The target is integration host factor subunit beta from Verrucomicrobiota.

Target sequence: MATITKRELAIKITETLAAKGQEFSQQDVLDLMQVLIDVISDALAQGDPVVMRNFGTFEVREMKAKIGRNPKKPGNDFLIPAWAAVRFKPGKELREKVATTLHVVRERK

Starting minibinder sequence: SDDDDFEEFILFLAAILLEAFKRNPKLSKKRQKRLKRIAKKVLKQAKENGINSETIKELKKWAYS

A model of the two together, with the target as the first chain:
Amino acid sequence: MATITKRELAIKITETLAAKGQEFSQQDVLDLMQVLIDVISDALAQGDPVVMRNFGTFEVREMKAKIGRNPKKPGNDFLIPAWAAVRFKPGKELREKVATTLHVVRERK
Amino acid sequence: SDDDDFEEFILFLAAILLEAFKRNPKLSKKRQKRLKRIAKKVLKQAKENGINSETIKELKKWAYS
């Protein structure tokens, strides 16, 4: 399994755009990627979901408060407070695309 | 089509740039200059491809302010 970095993504995007006759440098692509990350992060910090058509939705979900129990210390329950979590909901097209790769994921185990 | 996909991509880039400017009015001069340079490239692509929208008009106002 290879981990794809932001830099490696920028190279691939730059090459794809160049093949389409578009004149964006690798640094331009890196700057745009950082802007995208910042905009998504800022929107989520305001509680606004970010929807990317044909890909998925980033959203913030409440994780409700609950009572925690330590089995080593019975009778000493403690409060786990509510917190905000970021969730990505893959869209239909992405889910279908990923479904065809199940065999690849299994072979990596 | 490929032309529709590219127009959608350009409008998406313009929207993220415009949103970044709206949410971060206190960007450093260095960062603003870099983002304006990128915005001008996006606007050039929009012009060359006949892409015109309210988002493009708004980005143009900021990029050349």

Every structure and binding outcome here is a computed prediction, and nothing has been measured.

## Candidate 1

True or false: relative to the starting design, Leu35Asn in the binder's second helix is predicted to favor binding.

Result: True. The starting design cannot be placed reliably on the target, whereas this candidate can. Binder Asn35 only grazes target Val35, so its contacts do not explain the gain. This candidate becomes the baseline.

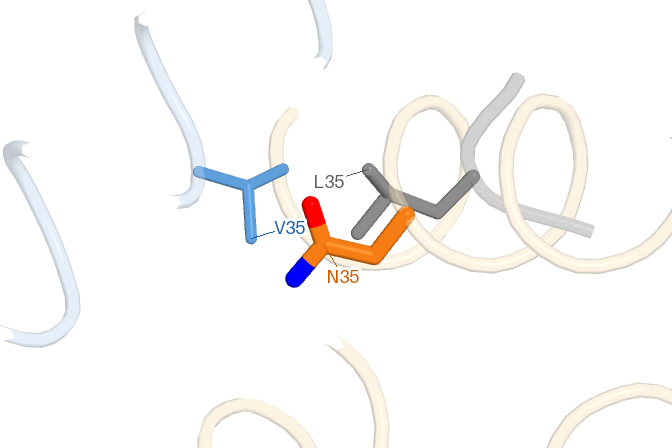
Leu35Asn near target Val35, with the old side chain gray, the new one orange and target residues blue. Throughout, dashed lines are the polar contacts of just the one model drawn; the text counts only contacts that most of the models share.

## Candidate 2

Up, down or flat: predicted binding after Glu19Leu and Arg34Ile?

Result: Sharply down, with no reliable placement. In the baseline, first-helix Glu19 rests on target Val39, while second-helix Arg34 lies against target Asp31 and Gln34 and forms a salt bridge with Asp38. Isoleucine cannot pair charges, a plausible cost, though either edit could be responsible.

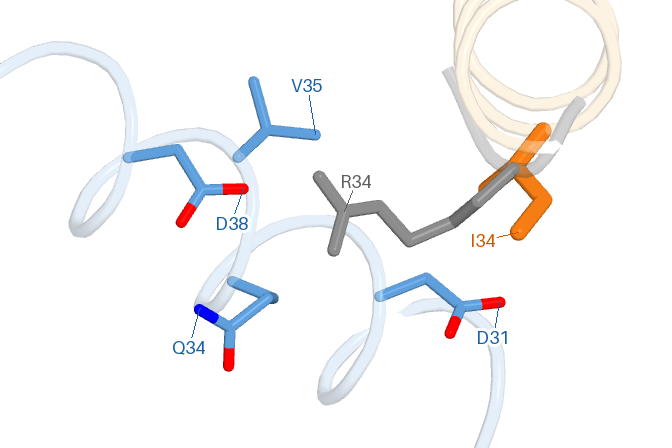
Arg34Ile with target Asp31, Gln34, Val35 and Asp38.

## Candidate 3

Would Ala20Gly, Arg34Met and Lys41Arg likely compromise the binder's hold?

Result: Yes, severely in the prediction, which finds no dependable binding position. Methionine removes the charge that binder Arg34 offers target Asp38. Glycine may loosen the first helix where Ala20 brushes target Val35 and Val39, and arginine reshapes the side chain that pairs with target Asp28. These effects cannot be separated.

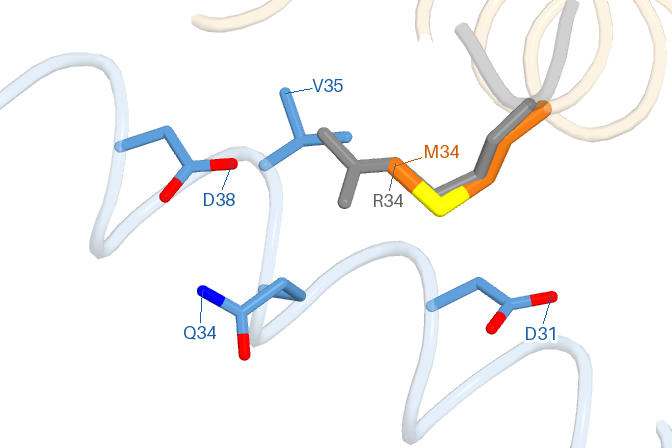
Arg34Met with target Asp31, Gln34, Val35 and Asp38.

## Candidate 4

How are Asp5Glu and Ile16Leu, both in the first helix, expected to affect recognition of the target?

Result: Predicted recognition improves. Binder Asp5 has no lasting contact, but the longer glutamate forms a salt bridge with target Lys20. Leu16 keeps isoleucine's contacts with target Val35 and Leu36 and adds Val39, covering more of this hydrophobic patch. Either edit may help, and both enter the baseline.

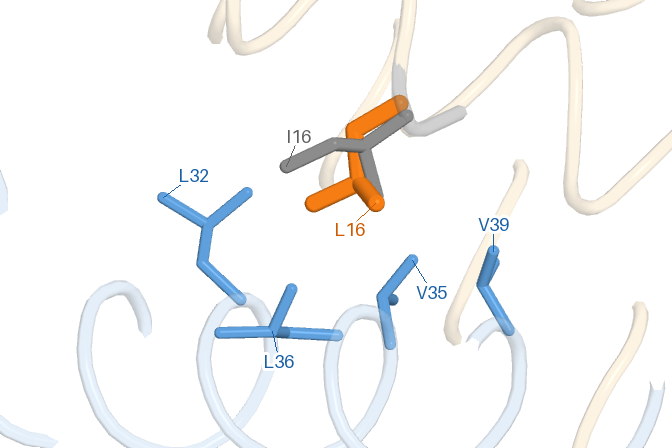
Ile16Leu with target Leu32, Val35, Leu36 and Val39.

## Candidate 5

Is a variant with Leu16Ile, Arg23Ala and Ile38Leu predicted to bind better or worse than the baseline?

Result: Worse. Binder Ile16 retains only target Leu36. At the far end of the first helix, Ala23 gives up all of arginine's contacts, including a hydrogen bond to target Gln46 and a salt bridge with Asp48. Binder Ile10 also leaves target Phe24. These losses seem to outweigh new contacts from binder Leu38 to target Asp31 and binder Leu17 to target Leu32.

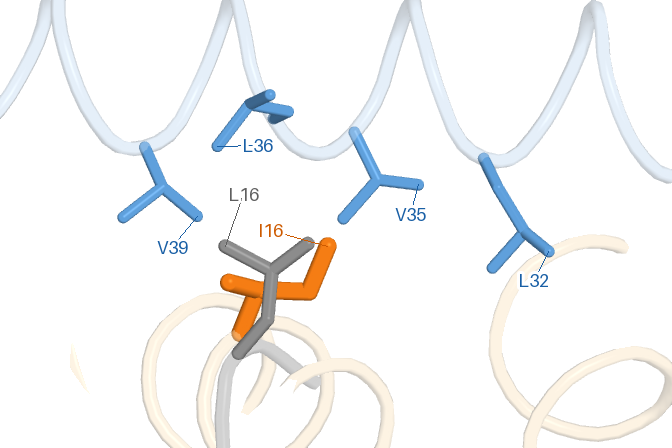
Leu16Ile with target Leu32, Val35, Leu36 and Val39.

## Candidate 6

True or false: relative to the baseline, Phe6Tyr, Leu13Glu and Glu19Phe are predicted to favor binding.

Result: False; they strongly disfavor it, leaving no trustworthy model of the complex. In the baseline, these first-helix residues meet target Gln22, Leu32 and Val39, respectively. Leu13Glu is a natural suspect because it puts a charge against hydrophobic Leu32, but it is not tested alone.

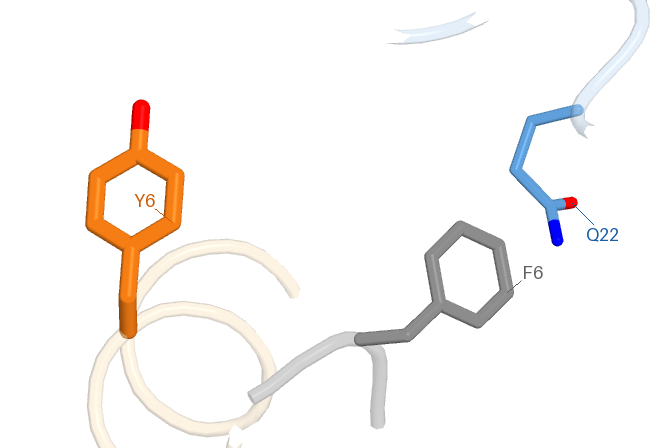
Phe6Tyr laid onto the baseline's pose, with target Gln22.

## Candidate 7

Up, down or flat: predicted binding after Phe6Tyr, Arg37Met and Val42Tyr?

Result: Far down, with the binder's position left uncertain. Methionine cannot reproduce the salt bridges from second-helix Arg37 to target Asp28 and Asp31. Tyrosine adds bulk where binder Val42 skims target Phe24, and a hydroxyl where binder Phe6 meets target Gln22. Any of these could contribute.

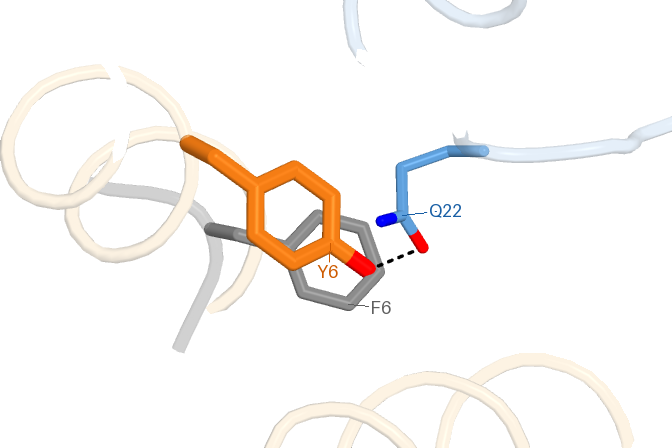
Phe6Tyr with target Gln22.

## Candidate 8

Would Ala15Gly, Phe21Lys and Gln45Lys likely compromise the binder's hold?

Result: Unlikely; the modelled hold tightens. Second-helix Lys45 keeps glutamine's contact with target Phe24 and adds a hydrogen bond to the backbone of Glu23 in the same loop. That bond may help, although binder Arg23 stops touching target Asp42. First-helix positions 15 and 21 make no consistent target contact before or after, but could act indirectly. All three edits join the baseline.

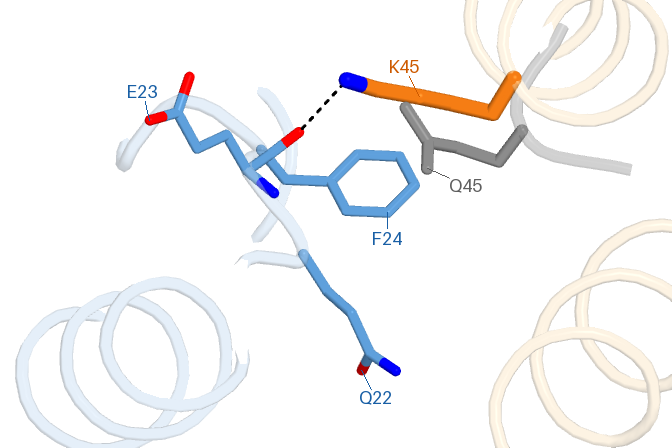
Gln45Lys with target Gln22, Glu23 and Phe24.

## Candidate 9

What is Asn35Thr expected to do to recognition of the target?

Result: Predicted recognition suffers. Both binder side chains only just reach target Val35, so the contacts offer no explanation. Threonine branches close to the backbone and may fit this spot in the second helix less comfortably.

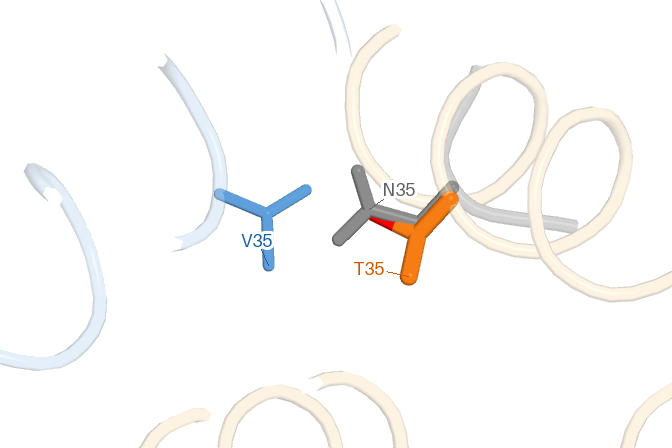
Asn35Thr with target Val35.

## Candidate 10

Should the Leu17Lys variant be expected to bind better or worse than the baseline?

Result: Much worse in the prediction, with no credible placement. First-helix Leu17 sits against target Val35. Lysine probably costs so much because it brings a charge into a hydrophobic contact.

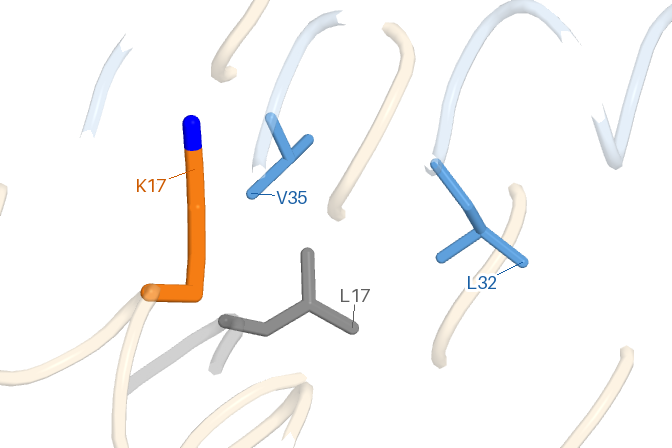
Leu17Lys laid onto the baseline's pose, with target Leu32 and Val35.

## Candidate 11

True or false: relative to the baseline, Arg23Lys and Lys45Leu are predicted to favor binding.

Result: False; they disfavor it heavily, and no reliable complex emerges. Binder Arg23 lies against target Ala43, hydrogen-bonds to Gln46 and pairs with Asp48. Lysine keeps the charge but lacks arginine's broad hydrogen-bonding tip. Leucine at binder position 45 has no side-chain donor for the backbone of target Glu23. Either change could matter.

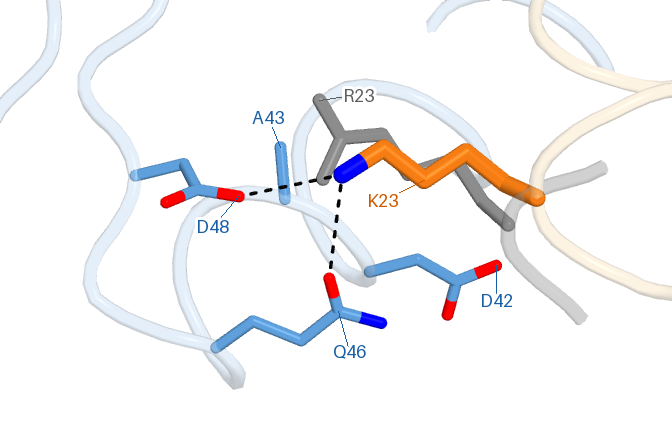
Arg23Lys with target Asp42, Ala43, Gln46 and Asp48.

## Candidate 12

Up, down or flat: predicted binding after Glu7Arg and Leu27Met?

Result: Up. Binder position 7 is in the first helix and position 27 in the connecting loop. Neither touches the target consistently before or after, so contacts do not account for the gain. A more positive binder might suit the target's acidic face, but that is conjecture. Both edits pass into the baseline.

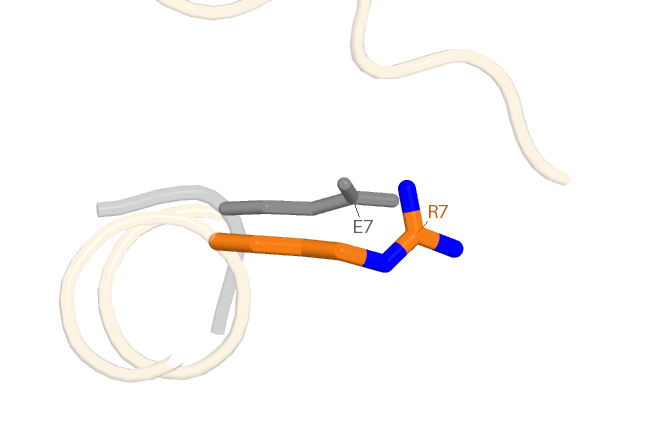
Glu7Arg, with no target residue close enough to be drawn.

## Candidate 13

Would Leu16Val, Asn35Val and Arg37Lys likely compromise the binder's hold?

Result: Yes, the predicted hold weakens. The shorter Val16 no longer reaches target Val39, while binder position 35 still only brushes target Val35. Lys37 loses the salt bridges to target Asp28 and Asp31, and the unedited Arg34 loses Asp31, Gln34 and Asp38. Binder Ile38 gains target Asp31, which seems little compensation for so much lost charge pairing.

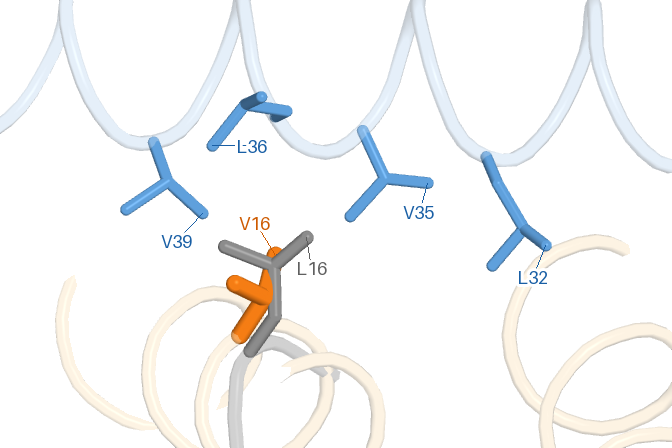
Leu16Val with target Leu32, Val35, Leu36 and Val39.

## Candidate 14

How are Leu17Val and Arg37Lys expected to affect recognition of the target?

Result: Predicted recognition suffers badly. Binder position 17 trades target Val35 for Val39, and Lys37 again misses both aspartates, suggesting that charge alone cannot replace arginine's reach. Binder Lys41 stops resting on target Asp28, Lys45 loses its backbone hydrogen bond, and Arg23 sits less closely against target Asp48. Binder Arg31 finds target Asp38 and Asp42, and Ile38 finds Asp31, apparently without making up the difference.

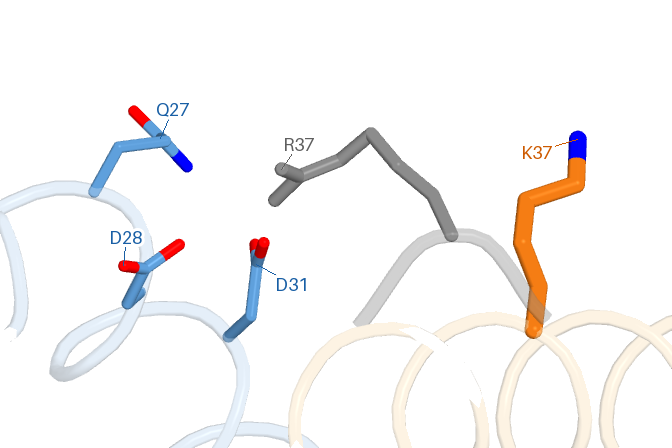
Arg37Lys with target Gln27, Asp28 and Asp31.

## Candidate 15

Is the Phe6Ala variant predicted to bind better or worse than the baseline?

Result: Neither; it is about the same. Binder Phe6 lies against target Gln22 and Phe24, whereas alanine merely grazes Gln22. Binder Leu13 picks up target Phe24, which may offset the missing ring. The baseline keeps Phe6.

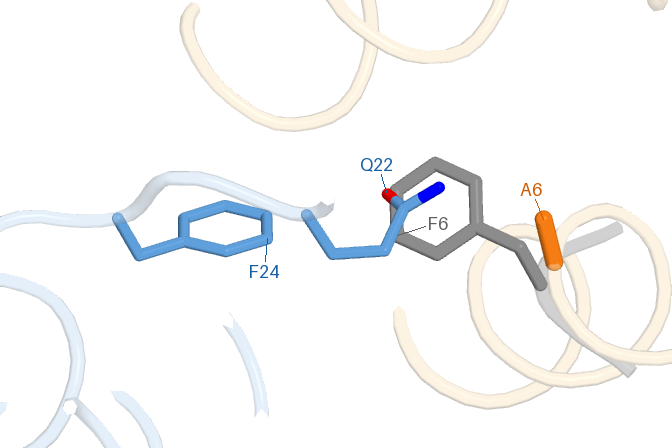
Phe6Ala with target Gln22 and Phe24.

## Candidate 16

True or false: relative to the baseline, Arg23Asn and Arg37Tyr are predicted to favor binding.

Result: False; they disfavor it by a wide margin. Binder Asn23 only skims target Asp42 and Gln46, without arginine's hydrogen bonds or its salt bridge to Asp48. Binder Tyr37 just reaches target Asp28 and pairs with neither aspartate. Neutral side chains seem poorly matched to these acidic spots, though each edit's share is unknown.

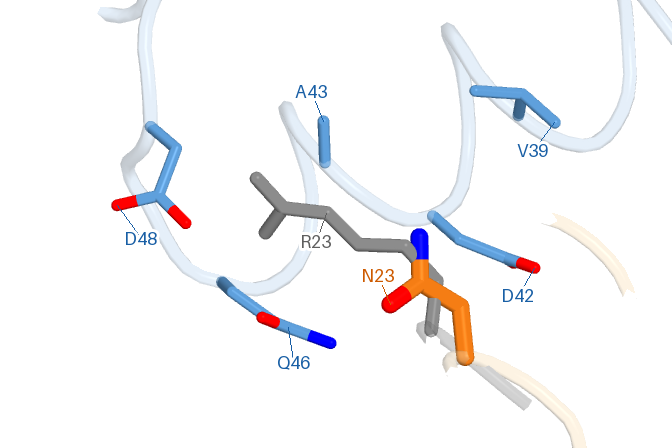
Arg23Asn with target Val39, Asp42, Ala43, Gln46 and Asp48.

## Candidate 17

Up, down or flat: predicted binding after Arg23Ser?

Result: Down. Binder Ser23 hydrogen-bonds to target Asp42 but gives up Ala43, Gln46 and Asp48. The distant salt bridge from binder Glu5 to target Lys20 also disappears. This lone edit shows that Arg23 matters in the model, probably because it combines length, charge and hydrogen bonding.

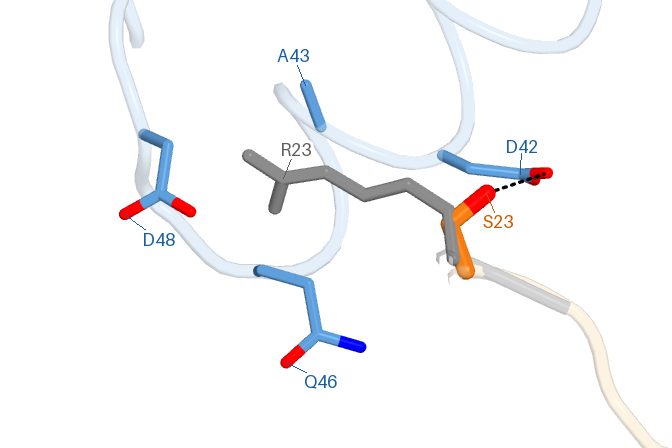
Arg23Ser with target Asp42, Ala43, Gln46 and Asp48.

## Candidate 18

Would Phe6Leu, Leu16Met and Asn49Tyr likely compromise the binder's hold?

Result: Unlikely; the predicted hold stays about the same. Flexible, hydrophobic Met16 keeps target Val35 and Leu36 and swaps Val39 for Leu32, which may be a fair exchange. Binder Leu6 keeps target Gln22 but loses Phe24, and second-helix position 49 only brushes Gln22 either way. Binder Lys45 loses its bond to target Glu23. The baseline is unchanged.

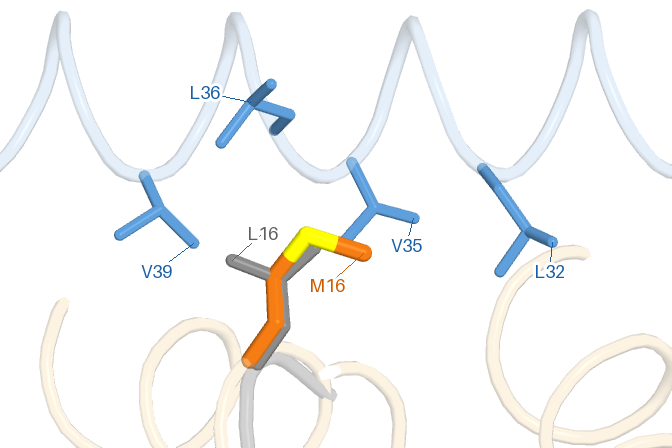
Leu16Met with target Leu32, Val35, Leu36 and Val39.

## Candidate 19

What are Arg37Lys and Val42Glu expected to do to recognition of the target?

Result: Predicted recognition suffers greatly, and the binder cannot be placed with confidence. Lysine again replaces the arginine that bridges target Asp28 and Asp31, while glutamate brings a charge to where binder Val42 grazes hydrophobic target Leu32. Both are plausible costs.

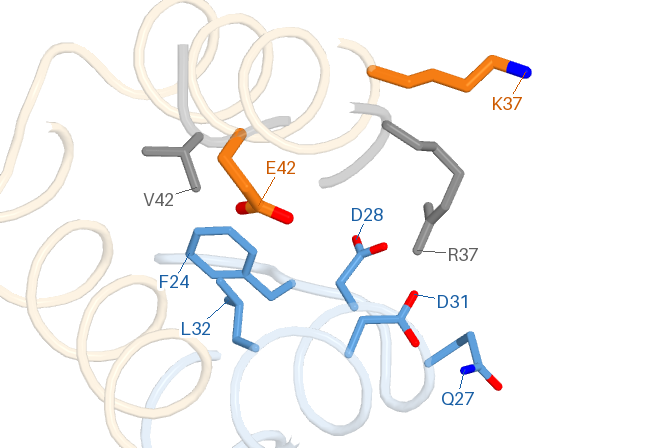
Arg37Lys and Val42Glu laid onto the baseline's pose, with target Phe24, Gln27, Asp28, Asp31 and Leu32.

## What the predictions favor

The best design overall is candidate 12, which carries Asp5Glu, Glu7Arg, Ala15Gly, Ile16Leu, Phe21Lys, Leu27Met, Leu35Asn and Gln45Lys. It is predicted to bind far better than the starting design, with a confidently modelled interface.

Final sequence: SDDDEFREFILFLAGLLLEAKKRNPKMSKKRQKRNKRIAKKVLKKAKENGINSETIKELKKWAYS

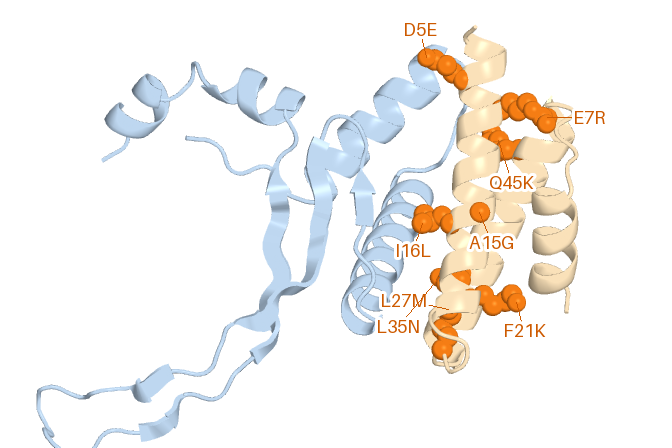
The final complex, with the target pale blue, the binder pale orange and side chains that differ from the start as orange spheres.

The predictions favor hydrophobic side chains along the binder's first helix. Leu13, Leu16 and Leu17 cover target Leu32, Val35, Leu36 and Val39, helped by Ile38 from the second helix, while binder Phe9 and Ile10 meet target Leu17 and Phe24. Position 16 appears to suit leucine or methionine better than isoleucine or valine. Position 6 tolerates alanine.

Around this patch, they favor long, positive side chains facing the target's aspartates: Arg23 for Asp48 and neighboring Gln46, Arg31 and Arg34 for Asp38, Arg37 for Asp28 and Asp31, and Lys41 for Asp28. At the edge, binder Glu5 pairs with target Lys20 and binder Lys45 bonds to the backbone of target Glu23. Asparagine is preferred at binder position 35, despite its slight contact.

The predictions argue against putting charge into the hydrophobic patch, most clearly at binder position 17, and against replacing Arg23, Arg34 or Arg37. Only Arg23 is tested alone, but every candidate that changes one of these arginines is predicted to bind worse, even when lysine preserves the charge.